The target was a 4,5-dioxygenase from Bacteriovoracales, possibly a single domain of the enzyme. Its site comprised a helical face bearing both charged and nonpolar side chains, an adjoining strand, and the amino terminus. The binder was a nanobody, numbered here sequentially rather than by an antibody scheme. All structures and outcomes came from comparing computed predictions, and none was measured.

Target sequence: MKIKYYHFHLYYDPQNINVATKVSEKLSSIFDLEIGRLWNKPVGPHPVGSCQVTVPVELFEKVAAWFLENRNGIDIFIHPITGDNIADHRDYIMWIGKSYKLHTNFFT

Starting nanobody: QVQLQESGGGLVQAGGSLRLSCAVSGITSGKLIMYWYRQAPGKQRELVAIITRRGRILYADSAKGRFTISRDNTKNTVYLQMDNLKPEDTAVYYCNAFKKRDRYWGQGTQVTVSS

Predicted starting complex, target first:
């Protein structure tokens, strides 16, 4: 198994999208990362509103540590990208804050 | 100059416990973000745990509930308490730290879990 990069997903209820926006803006001011749209509804496997951040392997440790200190109550779902979507969302996952049940039948 | 030195590895029966230590020199450990990794033969090095400067902690799923990372600033040491050890926990365990742009590794300590 080889990790190509990681996805970090900010998870939030609609009431907290402004907090998530500020967290994503602060993140982008520190790291040169690809940060996706802030969705205000579930999409794909994600059970709540979410924002995807793509993190290169060499930045994983720094970005993870940054979120531990700076997530401001936003929950973070972390998984690698290896080419096996099911395993990447089931077996190699990490959570900062509350964990959620994913809509994993999306991958089947 | 920052240096990391692991100790506490060894041979242990399944179900047993070990406590790994990562002695830090050249800086107060509270100024470092500290990481534990492990690598089994023929496998990728994998994250086990992170402890931030302010003491916030992340565990890999494989370690959650069985392993505990902690820091003792008076001894300038970071620990990994490993409980309910299983044969699949057999690996070389490394501590790692960042200071700004620089990454520091220890030499590694072998943990072997027999049935």

Every change was made in the nanobody, on the running best of the moment.

The first trial put phenylalanine in place of Tyr35 in CDR1 and glutamate in place of Arg101 in CDR3. Predicted binding was stronger than for the starting design, and both were kept. Phe35 still lay against the target's Glu61, though without the hydroxyl's hydrogen bond to its backbone. Arg101 had brought a like charge near the target's Lys62, whereas glutamate formed a salt bridge with it. Either change could have contributed.

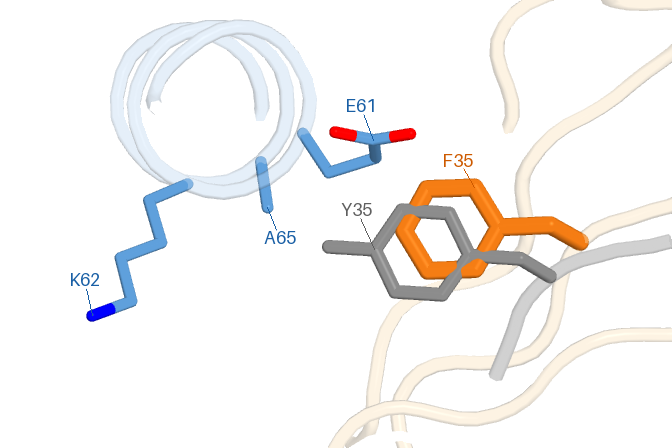
Phenylalanine (orange, new) in place of Tyr35 (gray, old), with the target's Glu61, Lys62 and Ala65 in blue. Dashes in these pictures mark polar contacts in a single prediction; a bond that most other predictions lack is treated as absent in the text.

Tyrosine in place of Leu58, in CDR2, was a probable large impairment. Leucine had rested on the target's Leu68 and Met94, and the variant could not be placed reliably. A hydroxyl may have been unwelcome on that nonpolar patch.

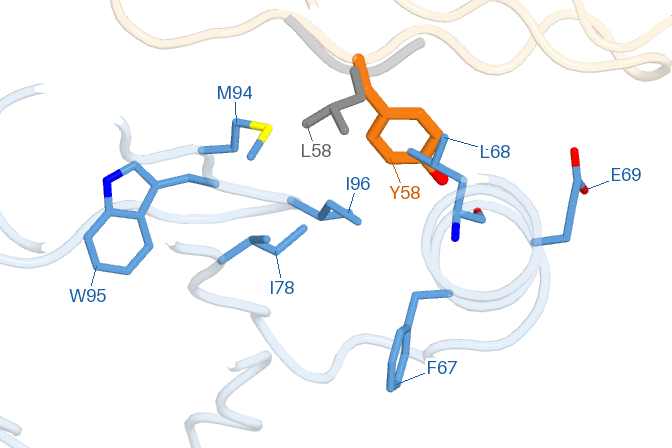
Tyrosine in place of Leu58, overlaid on the earlier pose near the target's Leu68 and Met94.

Next came glutamine in place of Ile50, isoleucine in place of Leu58 and histidine in place of Phe98. The computed verdict was a heavy loss, with no dependable pose. Polar groups had replaced hydrocarbon against the target's Leu68 and Lys62, a plausible cost, although no single change could be blamed.

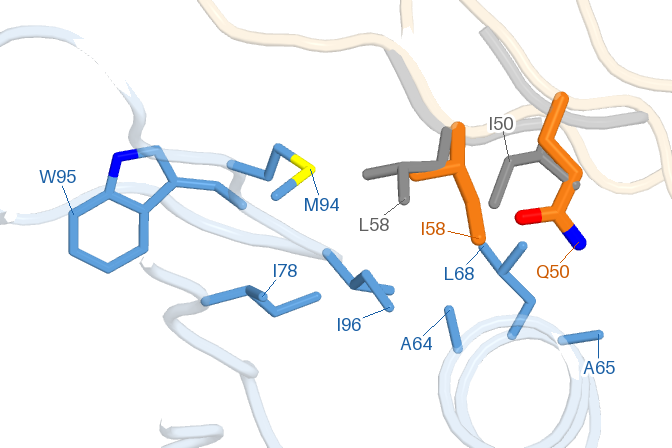
Isoleucine in place of Leu58 and glutamine in place of Ile50, overlaid on the earlier pose near the target's Leu68 and Met94.

A variant with arginine in place of Ile50, phenylalanine in place of Leu58 and leucine in place of Glu101 was predicted to bind far worse. Its position was again uncertain. It put a charge where isoleucine had covered the target's Leu68 and removed the partner of the target's Lys62, either of which might have hurt.

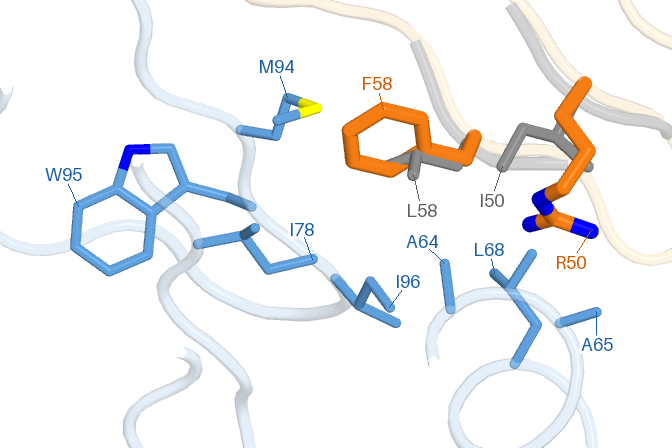
Phenylalanine in place of Leu58 and arginine in place of Ile50, overlaid on the earlier pose near the target's Leu68 and Met94.

With lysine in place of Arg54 and leucines in place of Arg56 and Phe98, the nanobody was expected to gain affinity, and it became the running best. The arginines' original salt bridges to the target's Glu69 had already lapsed. Lys54 kept contact with that glutamate, Leu56 spanned the target's Leu68 and Glu69, and Leu98 reached the target's Glu61 as well as Lys62. The binder's Arg103 gained a hydrogen bond to the backbone of the target's Glu58, while its Thr52 lost one to Glu69. Broader packing may explain the net gain.

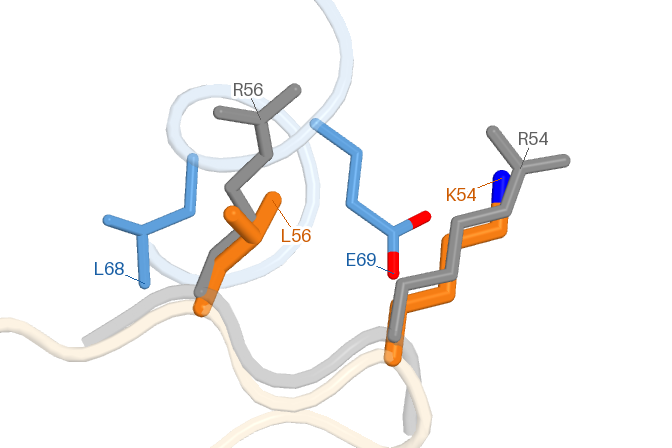
Leucine in place of Arg56 and lysine in place of Arg54, beside the target's Leu68 and Glu69.

With serine in place of Arg53, in CDR2, modelled affinity declined relative to the running best. Neither side chain touched the target consistently, so the contacts offered no explanation.

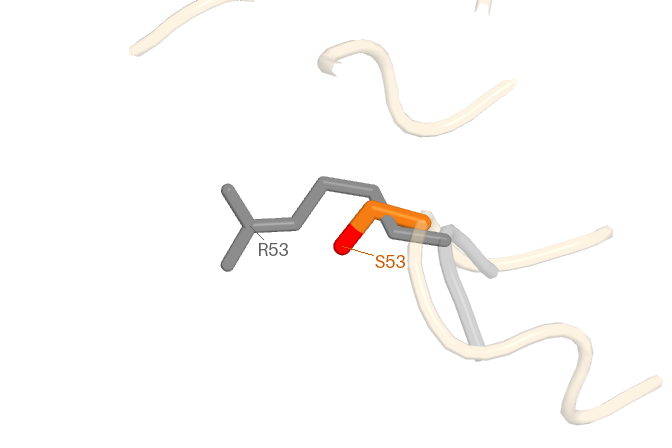
Serine in place of Arg53, with no target residue close enough to show.

Tyrosine in place of Leu58 was tried on the newer running best, and predicted binding was much weaker. Leucine had covered the target's Leu68, Met94 and Ile96. The variant docked differently, with tyrosine hydrogen-bonded to the backbone of the target's Ile30 and lying against its Phe31, Leu59 and Lys62. The original patch apparently suited the phenol poorly.

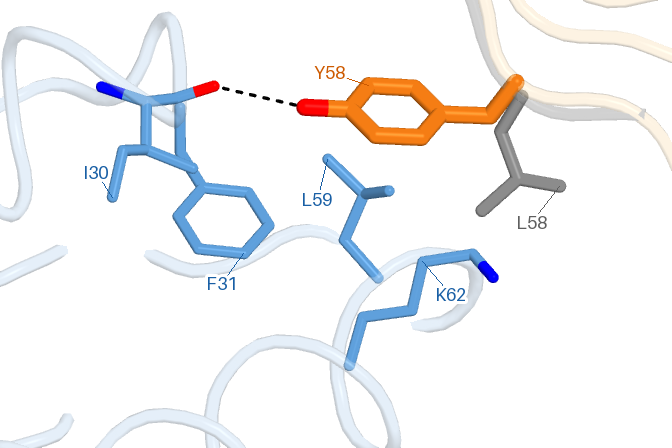
Tyrosine in place of Leu58, with the old binder overlaid on the new pose beside the target's Ile30, Phe31, Leu59 and Lys62.

Restoring tyrosine in place of Phe35 was a probable large impairment. The hydrogen bond to the backbone of the target's Glu61 returned, as did one from the binder's Thr52 to Glu69. However, the binder's Gln44 left the target's Lys2, and its Asp61 lost a backbone hydrogen bond to the target's Ile93. Accommodating the hydroxyl may have shifted the nanobody slightly, at a cost the new bonds did not repay.

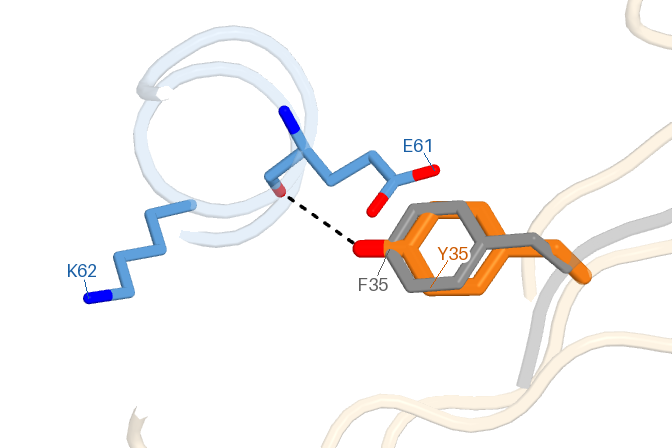
Tyrosine in place of Phe35, beside the target's Glu61 and Lys62.

For histidine in place of Leu58, the computed verdict was a severe loss. No trustworthy pose emerged, and the polar ring was presumably a poor substitute for leucine among the target's Leu68, Met94 and Ile96.

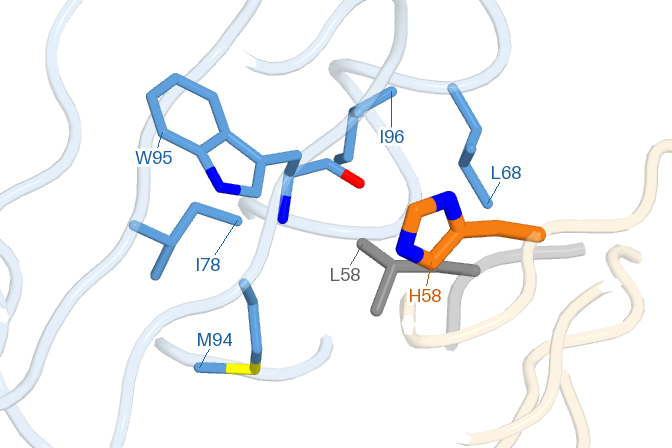
Histidine in place of Leu58, with the target's Leu68, Ile78, Met94, Trp95 and Ile96.

The variant with arginine in place of Lys54, proline in place of Ile57 and phenylalanine in place of Leu98 was predicted to bind much worse, and its placement was unresolved. Two changes restored earlier residues. Ile57 had only grazed the target's Leu68, but proline could have distorted the CDR2 backbone between two contact positions.

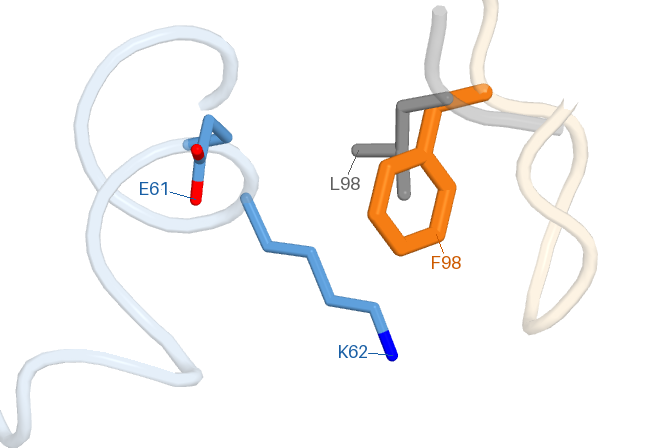
Phenylalanine in place of Leu98, near the target's Glu61 and Lys62.

Tyrosine in place of Phe35, leucine in place of Ile57 and phenylalanine in place of Leu98 were together expected to lose much affinity. There was no reliable pose to interpret, though Tyr35 alone had already incurred a large predicted penalty.

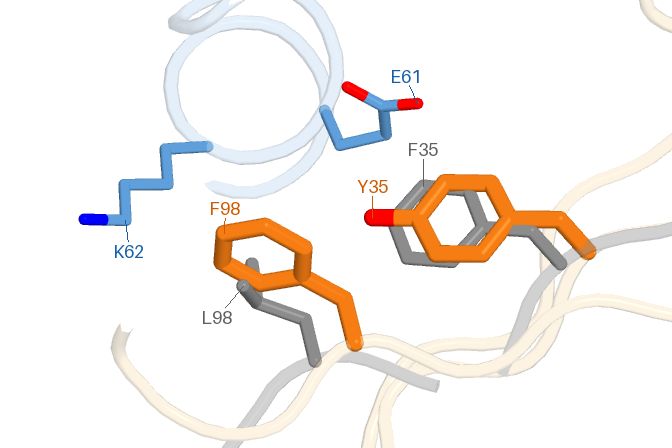
Phenylalanine in place of Leu98 and tyrosine in place of Phe35, near the target's Glu61 and Lys62.

With phenylalanine in place of Leu58, modelled affinity fell, though less than with tyrosine or histidine. The ring retained the target's Leu68, Met94 and Ile96, and the binder's Gln44 gained contact with the target's Tyr92. Yet the binder's Leu56 slipped off Leu68 and its Asp61 left the target's Ile93. The ring seemed to fit at its neighbors' expense.

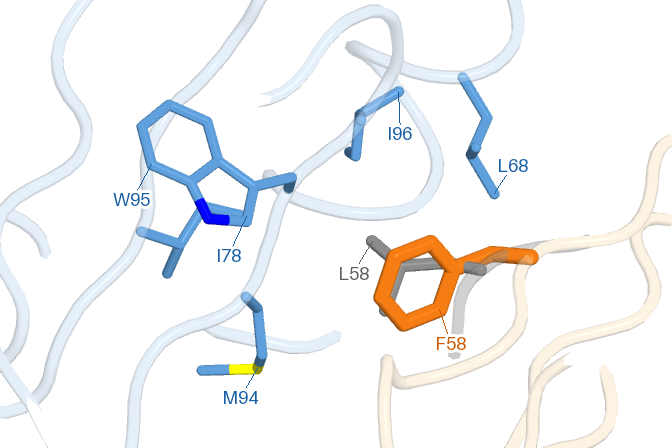
Phenylalanine in place of Leu58, with the target's Leu68, Met94 and Ile96.

With leucine in place of Asn96, at the base of CDR3, predicted binding was stronger, and the change was carried forward. Asparagine had scarcely reached the target's Glu61, whereas leucine pressed against it. The binder's Tyr37 also closed onto Glu61, and its Thr52 onto Glu69. A glutamate has a hydrocarbon stem beneath its charge, which leucine probably helped to cover.

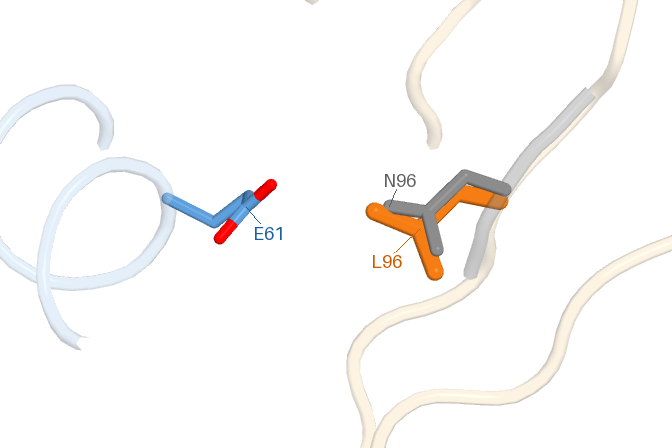
Leucine in place of Asn96, beside the target's Glu61.

Phenylalanine in place of Tyr59 with tyrosine in place of Leu98 was a probable wash, and neither was kept. Position 59 lost only a faint contact with the target's Met94, and Tyr98 covered the target's Glu61 and Lys62 as leucine had. The binder's Lys54 gained packing on Glu69, while its Tyr37 lost packing on Glu61.

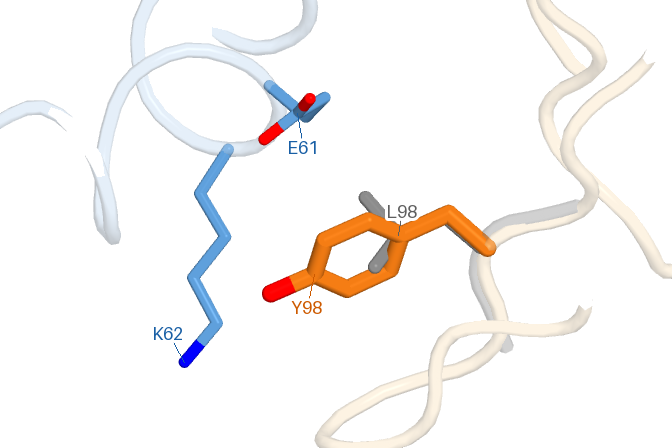
Tyrosine in place of Leu98, beside the target's Glu61 and Lys62.

Serine in place of Arg53, asparagine in place of Leu58 and threonine in place of Lys100 drew a computed verdict of a large loss. The nanobody changed pose, with Ser53 hydrogen-bonding to the target's Glu61 and Thr100 brushing its Val57. Asn58 touched the target's Leu68 and Ile96 but not Met94, suggesting that a small amide anchored poorly there.

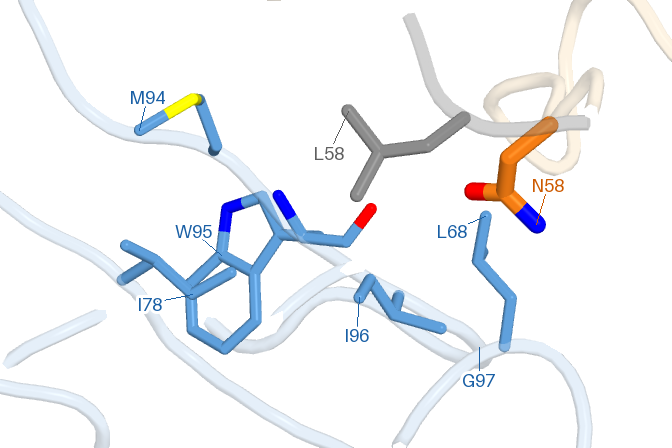
Asparagine in place of Leu58, with the target's Leu68, Met94 and Ile96.

The variant with valine in place of Ser29, in CDR1, was predicted to bind about as well as the running best and was not retained. Neither residue made lasting contact with the target.

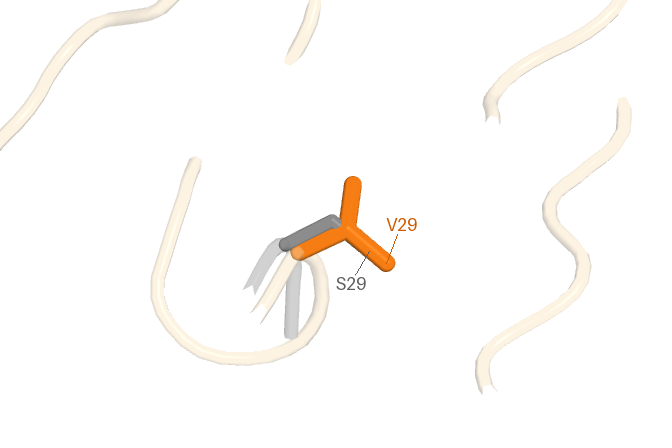
Valine in place of Ser29, with no target residue close enough to show.

Tyrosine in place of Phe35, phenylalanine in place of Ile57 and isoleucine in place of Leu58 were expected to lose affinity. Tyr35 regained its hydrogen bond to the backbone of the target's Glu61, Phe57 remained peripheral, and Ile58 kept leucine's partners. These contacts did not explain the decline, although it agreed with the earlier results for Tyr35.

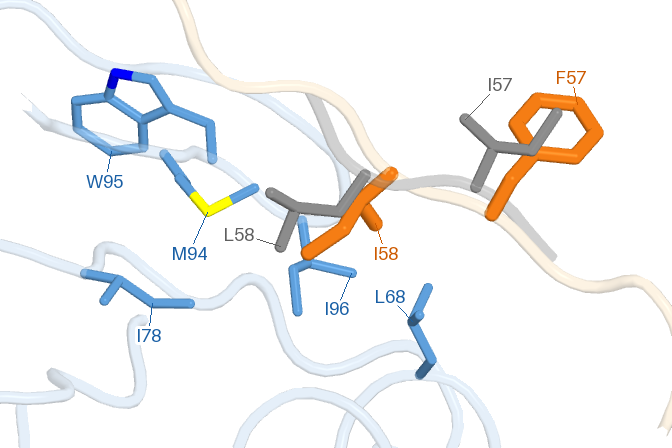
Isoleucine in place of Leu58 and phenylalanine in place of Ile57, near the target's Leu68, Met94 and Ile96.

With alanine in place of Ile33, serine in place of Arg53 and tryptophan in place of Leu58, modelled affinity improved, and all three were kept. Tryptophan covered the target's Leu68, Met94 and Ile96 and added a hydrogen bond to the backbone of its Trp95. An indole offers a broad nonpolar face and a donor that here found a partner, which may distinguish it from the other rings tried. Ala33 largely withdrew from the target's Ala65, and the binder's Thr52 moved onto it. Ser53 and the backbone of Lys54 both hydrogen-bonded to the target's Glu69, while contacts with the target's Lys2 and Ile93 were lost. Credit belonged to the combination, since Ser53 alone had been unfavorable earlier.

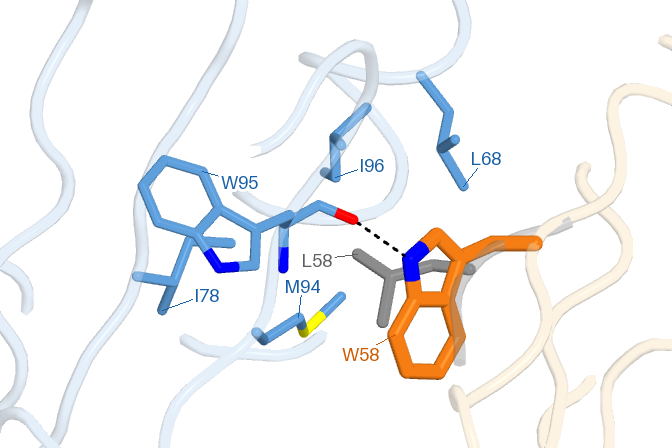
Tryptophan in place of Leu58, with the target's Leu68, Met94, Trp95 and Ile96.

With leucines in place of Ala33 and Ile50 and tyrosine in place of Leu98, predicted binding was weaker than for the running best. Leu33 met the target's Ala65, Leu50 stayed on its Leu68, and Tyr98 added a hydrogen bond to its Glu61. However, the binder's Ser53 and Lys54 both lost their hydrogen bonds to Glu69. Bulk at position 33 may have held CDR2 away, but that change was not isolated.

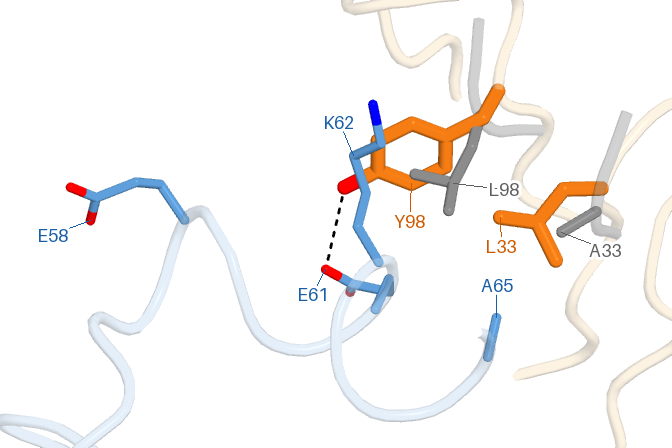
Tyrosine in place of Leu98 and leucine in place of Ala33, near the target's Glu58, Glu61, Lys62 and Ala65.

The best design overall was the one that introduced Ala33, Ser53 and Trp58. It had a confidently modelled interface and was predicted to bind far better than the start.

Final nanobody: QVQLQESGGGLVQAGGSLRLSCAVSGITSGKLAMFWYRQAPGKQRELVAIITSKGLIWYADSAKGRFTISRDNTKNTVYLQMDNLKPEDTAVYYCLALKKEDRYWGQGTQVTVSS

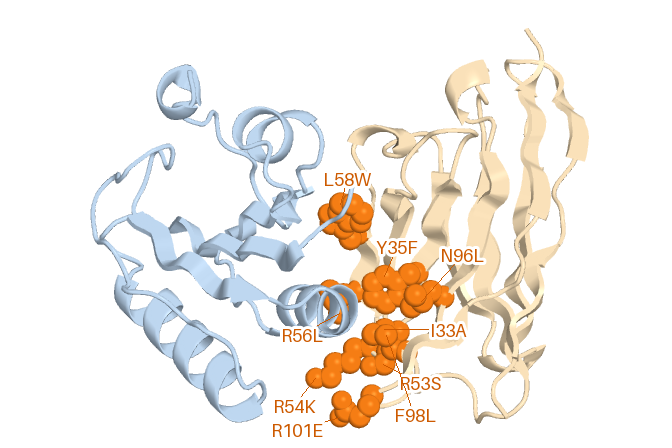
The final complex, with the target in pale blue, the binder in pale orange and side chains that differ from the start as orange spheres.

The predictions favored nonpolar cover for the target's Leu68, Met94 and Ile96, supplied by the binder's Leu47, Ile50, Leu56 and, at position 58, leucine or a tryptophan able to bond to the strand's backbone. Around the target's Glu61 they favored hydrophobic packing from Phe35, Leu96 and Leu98, with Tyr37 and Arg103 as polar partners. The target's Lys62 was matched by an acid at binder position 101, and its Glu69 by hydrogen bonds from Thr52, Ser53 and the Lys54 backbone, in company with a small residue at 33. The predictions disfavored tyrosine at binder position 35 and tyrosine, histidine or phenylalanine at 58. Less certainly, because these came with other changes, they also disfavored asparagine at 58, polar or charged residues at 50, and proline at 57.